The surface this nanobody covered on translation initiation factor IF-1 from Acidobacteriota was a patch of strands and loops, where leucines, a proline and a methionine lay beside arginines and an aspartate. Every structure and binding effect here was computed, and none was measured.

Target sequence: MRRQGRVVALLPRQMYRVELEDLSRVVAHVSDRRKKDFLRLLPGDQVEVELSPLDLTRGRVVAKGNRQQGEGRR

Starting nanobody: QVQLQESGGGLVQAGGSLRLSCVASGRNAIMGSSVWFRQAPGKERKFVAAIIGGETEYAESVKGRFTISRDNAKNTVHLQMNSLKPEDTAVYYCHSLMAGSDYTYWGKGTQVTVSS

This is the structural model for those sequences.
């Protein structure tokens, strides 16, 4: 399943802490090393993450999201 | 510290309904993304329903019968289970993230038994 999130921290080993819309945080990895664009994520970037309900603590960054001008919750 | 506690399980006849609750307690514990799993005797733990990033997902076997929801005022996630079948007999566990944290917690489980 895919969810929108925001990068809130860079972590070692090319991992990122991503905050979801419910303020939960997951650790996500960019697994497609052929797409160098994902290797340059920064805090504040919007991302789409692929999540599994079988492991809530881990996700995979699948896309850089659209730039949004919103501040927090809708 | 932070604890999850399930409740609402019990014995029910096929076709009946139950409402499970999972309450988070502890200092600064605010319920975030949550998943319900179930485990029947001798079987592996299986996904049932999730509310992740504010959006819901369901296992195919429960779609249309079960509804997951979150009550932020009570720091609780619910699983409304309708049209229960004997195959739904299991221990149900909640597994949750807390808001502002990437640490997860498991509840101790609540038994649901559906008789024919």
């Amino acid at each position: 399943m895919r969810r929108q999130g925001r990068v809130v921290a860079l972590l070692p080993r090319q991992m990122y802490r991503v905050e979801l819309e419910d303020l939960s945080r997951v650790v996500a990895h960019v697994s497609d090393r052929r797409k160098k664009d994902f290797l340059r994520l920064l805090p504040g970037d919007q991302v789409e993450v692929e999540l599994s309900p079988l492991d809530l603590t881990r996700g995979r960054v699948v896309a850089k999201g659209n730039r949004q001008q919103g501040e927090g919750r809708r | 510290q932070v604890q999850l506690q399930e409740s609402g399980g019990g014995l029910v006849q096929a076709g009946g309904s139950l409402r499970l609750s999972c309450v988070a307690s502890g200092r600064n514990a605010i319920m975030g993304s949550s998943v319900w799993f179930r485990q029947a005797p001798g079987k592996e733990r299986k996904f049932v329903a999730a509310i992740i990033g504010g959006e819901t997902e369901y296992a195919e076997s429960v779609k249309g019968r079960f509804t997951i929801s979150r009550d932020n005022a009570k720091n609780t996630v619910h699983l409304q289970m309708n049209s229960l079948k004997p195959e739904d007999t299991a221990v149900y566990y909640c597994h949750s993230l807390m808001a502002g944290s990437d640490y997860t917690y498991w509840g101790k489980g609540t038994q649901v038994t559906v008789s024919s």

Residues are numbered sequentially along each chain, not by an antibody scheme. At the start, the binder's CDR1 hydrogen-bonded to target D22 and S24, its CDR2 met target M1 and R3, and its CDR3 ran along target L23 to R25. Binder V35 and the framework residues F37 and F47 covered the target loop carrying P53, L54 and L56. Each trial mutated the best design so far, called the parent sequence.

The first trial assessed G32Y in CDR1 with E55D in CDR2, and the binder was predicted to fall far short of the parent sequence. G32 had only grazed target D22 and S24, while E55 had formed a salt bridge with target R3. Aspartate keeps the charge but may lack the reach, although the variant had no reliable pose in which to check.

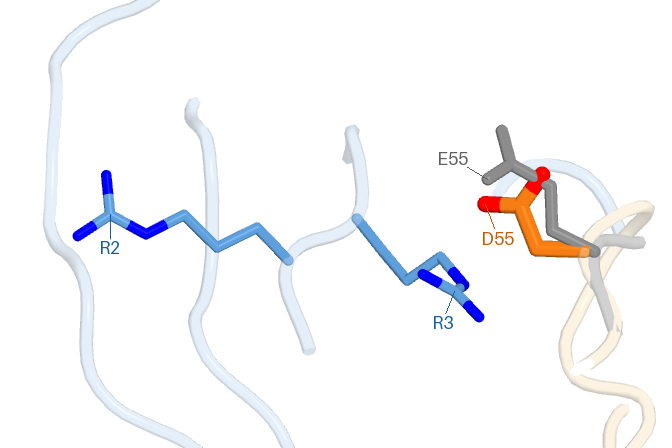
E55D is overlaid on the parent's pose near target R2 and R3, with the old side chain gray, the new one orange and target residues blue. Only one of the repeated predictions is pictured each time, with dashes for its possible hydrogen bonds; a bond that most other predictions lack is treated as absent in the text.

For I52L in CDR2 with A99V in CDR3, the predicted verdict was strongly destabilizing. I52 had rested against target M1, P53 and L56, and A99 against target L23. Both replacements stayed hydrophobic, so the lack of a dependable pose may reflect a mismatch in shape.

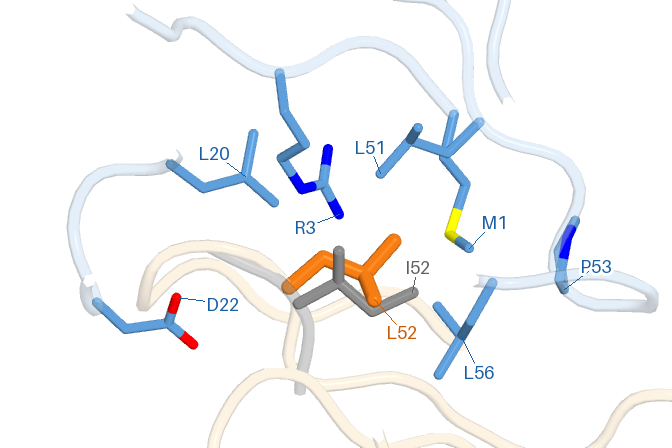
I52L is shown among target M1, R3, P53 and L56.

Owing to I52M, E55W and S101E, the modelled complex weakened sharply, and its geometry became uncertain. Tryptophan could not reproduce E55's salt bridge to target R3, and methionine replaced a branched contact with a flexible one. S101, in CDR3, had bonded to target R25 through its backbone, so the glutamate's part was harder to judge.

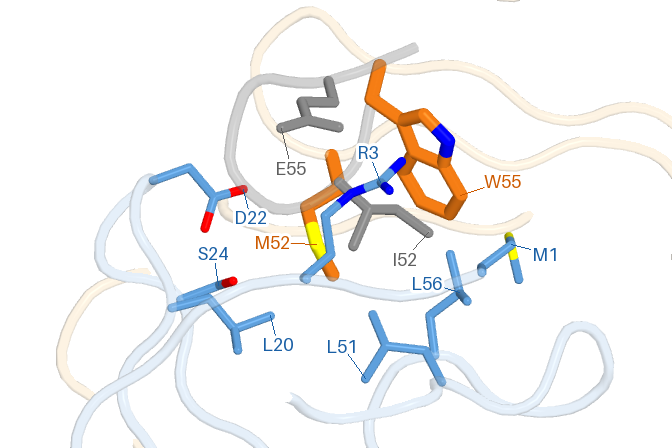
I52M and E55W appear beside target M1, R3 and L56.

With E55D, T56I and A99P, the binder was expected to do much worse than the parent sequence, and no trustworthy pose emerged. T56, in CDR2, had scarcely met target R3. The shorter acid at 55 was again a suspect, as was proline, which could distort the backbone just before binder G100's hydrogen bond to target L23.

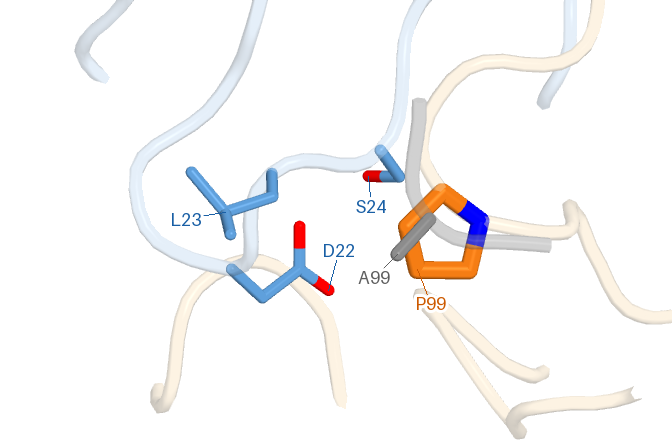
A99P is shown with target D22, L23 and S24.

The CDR3 pair G100Q and T104G was computed to be highly destabilizing. G100 had bonded backbone to backbone with target L23, and T104 had leaned on target T57. Glutamine may disfavor a bend that glycine allows, while glycine at 104 removes the contacting side chain. The new contacts could not be determined.

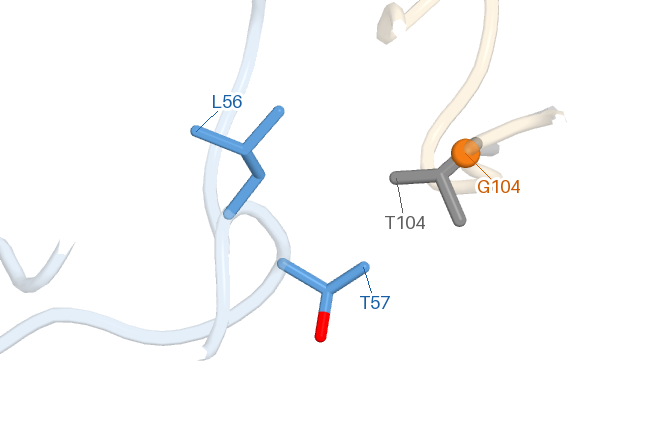
T104G is overlaid on the parent's pose beside target L56 and T57.

After G32K and T56H, the predicted complex was far weaker and had no settled arrangement. G32 had made only glancing contact with target D22 and S24, as had T56 with target R3, so lost contacts explain little. The larger side chains may have lacked room.

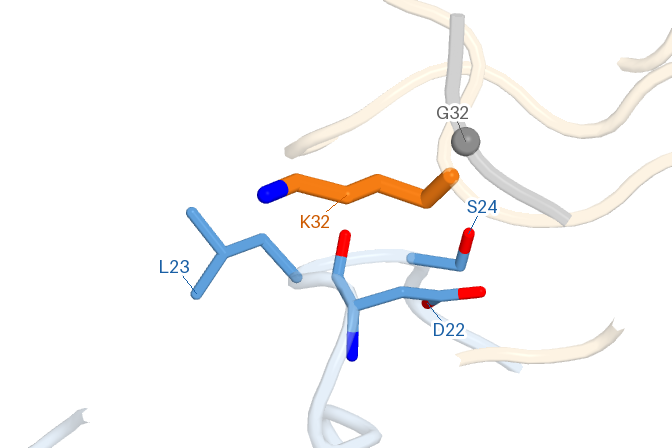
G32K is overlaid on the parent's pose near target D22, L23 and S24.

The next trial assessed E57N in CDR2 and L97N in CDR3, and the binder greatly underperformed the parent sequence in the prediction. E57 had touched target M1 and paired with R3, while L97 had covered target S24 and L56. No reliable pose resulted, but asparagine supplies neither the first residue's charge nor the second's greasy surface.

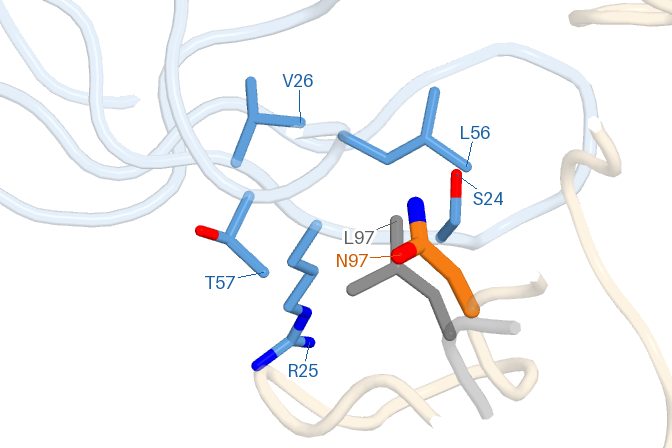
L97N appears with target S24, V26 and L56.

For G53R in CDR2 with S96H in CDR3, the computed verdict was a large loss of binding. G53's backbone had hydrogen-bonded to target D22, and S96 had brushed target L56. Arginine might seem a natural partner for an aspartate, but either larger residue could have crowded its site. The variant could not be placed with confidence.

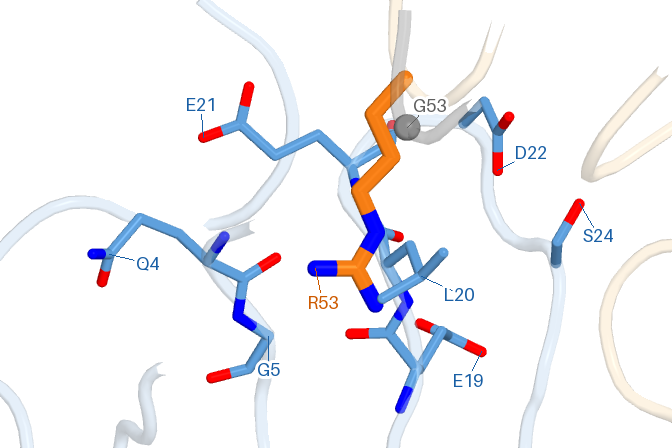
G53R is overlaid on the parent's pose near target E19, E21 and D22.

Owing to S33F in CDR1 and G54S in CDR2, the modelled complex strengthened greatly. S33 had hydrogen-bonded to target D22 and S24, whereas F33 nestled against target M1, L51, S52, P53 and L56. Around it, binder A50 gained contact with target M1 and P53. Binder I52 left target P53 and L56, and exchanged its backbone hydrogen bond to target R3 for packing.

G54 had skimmed target D22, and S54 made no lasting contact. Burial of the aromatic ring in a mostly hydrophobic patch is therefore the likelier cause, though neither mutation was tested alone. Both were carried forward in the parent sequence.

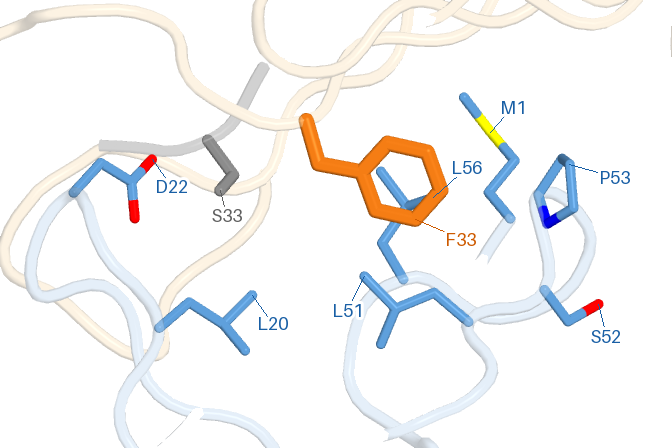
S33F is shown among target M1, L51, S52, P53 and L56.

With T56I and H95I, the binder was predicted to trail this new parent sequence badly, and its pose was unresolved. T56 had lightly touched target M1, and H95 in CDR3 had lain against target L56. A branched isoleucine may fit poorly where a flat ring sat, but T56I could also be responsible.

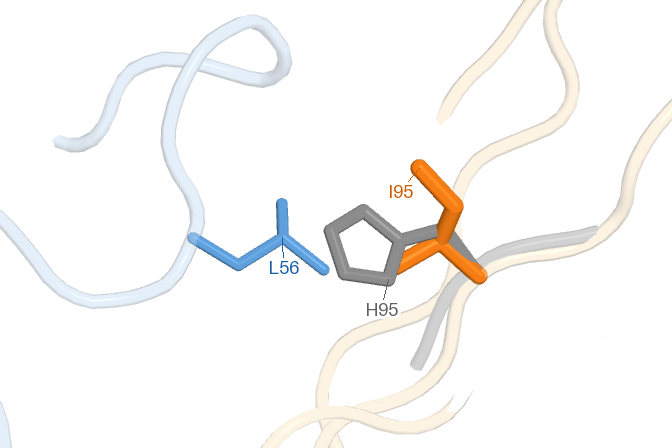
H95I is overlaid on the parent's pose beside target L56.

The pairing of T56W with D102Y in CDR3 was computed to be destabilizing. W56 still only grazed target M1. Y102 lay against target R17 as well as R25, which D102 had already touched, while binder A50 lost target M1. That loss, or the removal of a negative charge near two arginines, may have outweighed the added contact.

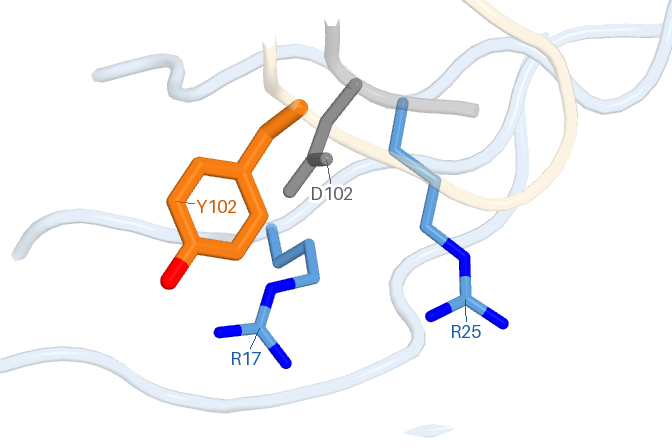
D102Y appears with target R17 and R25.

Following F33P, I52A and S101G, the predicted complex weakened severely. P33 kept only target L51 from the phenylalanine's broad footprint, and binder H95 lost target L56. A52 still reached target M1 and R3, and G101 preserved the backbone bond to target R25. The contacts thus point toward the missing ring, without isolating it.

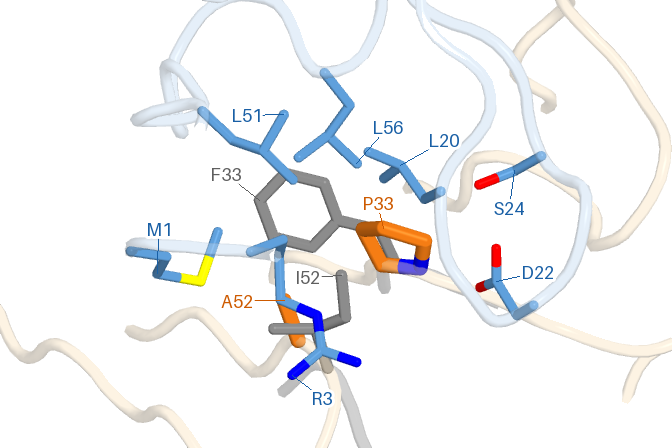
F33P and I52A are shown near target M1, R3, L51 and L56.

When F33R, I51V and T104S were assessed, the binder was expected to perform far below the parent sequence, with no credible pose. I51 in CDR2 had made only marginal contact with target M1, as had T104 with target L56 and T57. The most plausible cost was putting a charged arginine into the greasy patch that F33 had covered.

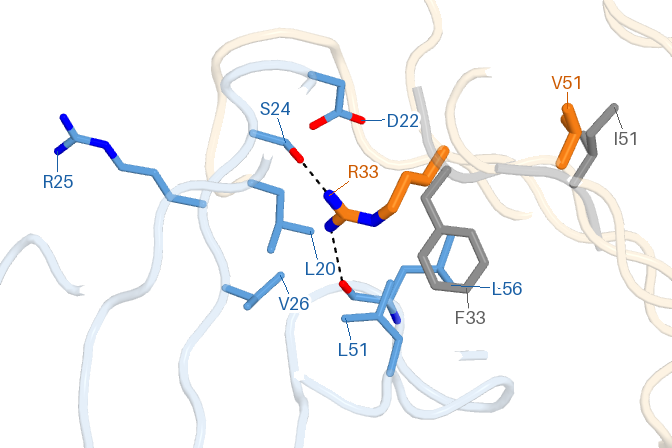
F33R and I51V appear near target L20, V26, L51 and L56.

For I52W with T56I, the predicted verdict was heavily destabilizing. I52 had fitted against target M1 and R3, with T56 at the fringe of that methionine. The pose was uncertain, and tryptophan may have been too bulky. However, T56I had also appeared in two earlier losing variants, so the blame cannot be assigned.

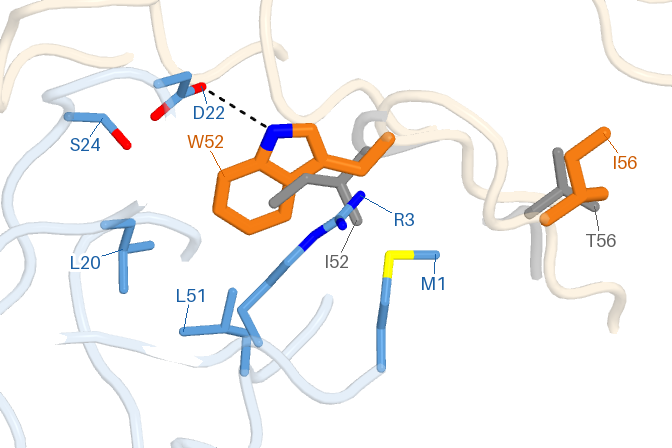
I52W and T56I are shown beside target M1, R3 and L51.

Owing to S101E and D102M, the modelled complex became much weaker. E101 retained the backbone bond to target R25, M102 touched target R17 as well as R25, and binder T104 settled against target L56. These contacts do not explain the drop.

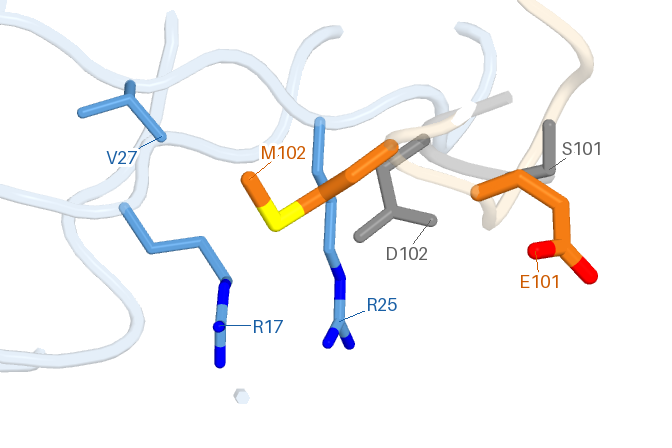
D102M and S101E appear with target R17, R25 and V27.

With I30R and M31L in CDR1 and Y103S in CDR3, the binder was predicted to outperform the parent sequence. None of these positions held a steady contact with the target before or after, so the interface offers no direct explanation. An effect on loop shape or exposed surface is possible. All three mutations joined the parent sequence.

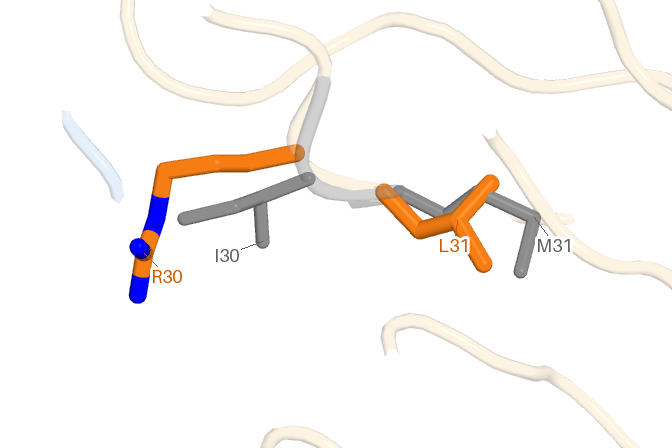
I30R and M31L are shown with no target residue close enough to draw.

The combination of F33M, M98L and S101W was computed to be strongly destabilizing and gave no dependable pose. F33 had spanned target M1, L51, S52 and L56, and methionine, though hydrophobic, may not match a broad ring. In CDR3, M98 had hardly touched target S24, while tryptophan at 101 could have disturbed the backbone pairing with target R25.

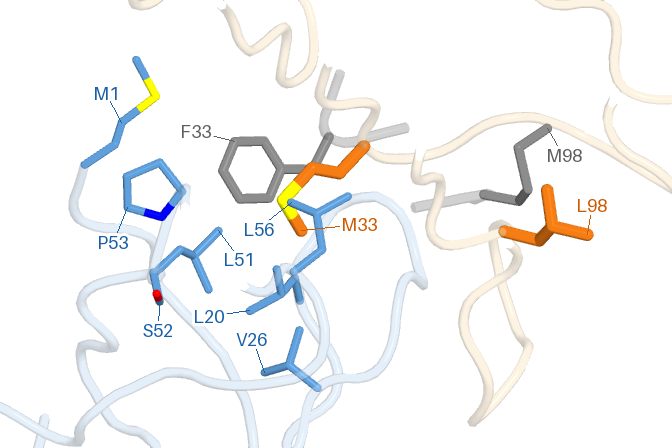
F33M and M98L appear near target M1, L51, S52 and L56.

After I52W, E55Y and D102Y, the predicted complex weakened drastically, leaving its contacts unknown. The parent residues had met target M1, R3 and R25. Three large aromatics added bulk and removed two acids, including the salt-bridge partner of target R3, and either effect could account for the result.

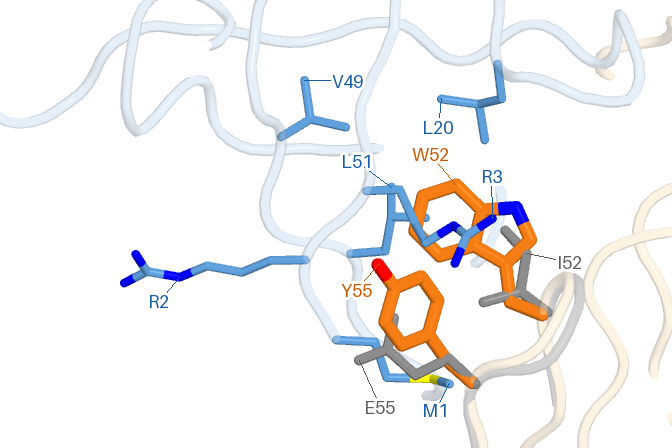
I52W and E55Y are overlaid on the parent's pose near target M1, R2 and R3.

The best design overall carried I30R, M31L, S33F, G54S and Y103S. It was predicted to bind far better than the starting nanobody, with moderate confidence in its interface.

Final sequence: QVQLQESGGGLVQAGGSLRLSCVASGRNARLGFSVWFRQAPGKERKFVAAIIGSETEYAESVKGRFTISRDNAKNTVHLQMNSLKPEDTAVYYCHSLMAGSDSTYWGKGTQVTVSS

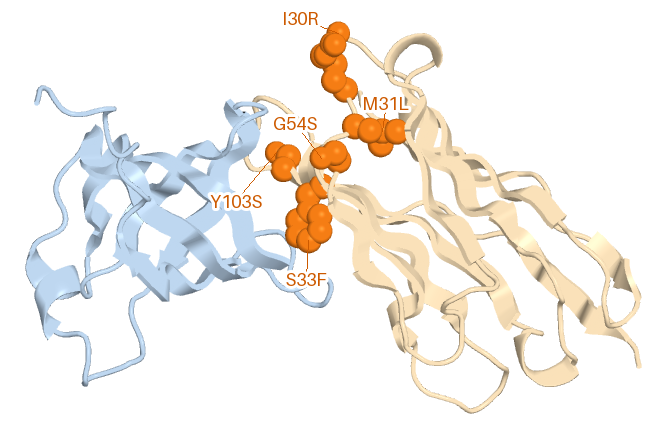
The whole final complex shows the target in pale blue and the binder in pale orange, with side chains that differ from the start as orange spheres.

For this target, the predictions favor a hydrophobic center with a polar rim. The center pairs a phenylalanine at binder position 33 with target M1, L51, S52 and L56. Binder V35, F37, F47, A50, I52, H95 and L97 extend the packing over target M1 and the P53 to L56 loop. At the rim, the favored binder keeps a glutamate at 55 for target R3, small residues at 100 and 101 for backbone bonds to target D22 and R25, and an aspartate at 102 beside that arginine. Polar residues were accepted at positions 30 and 103, away from the target.

The predictions disfavor replacing F33, reshaping I52, altering the acids at 55 and 102, and putting large side chains on glycines 32, 53 and 100. Because every trial combined mutations, these warnings apply most firmly to the combinations tried.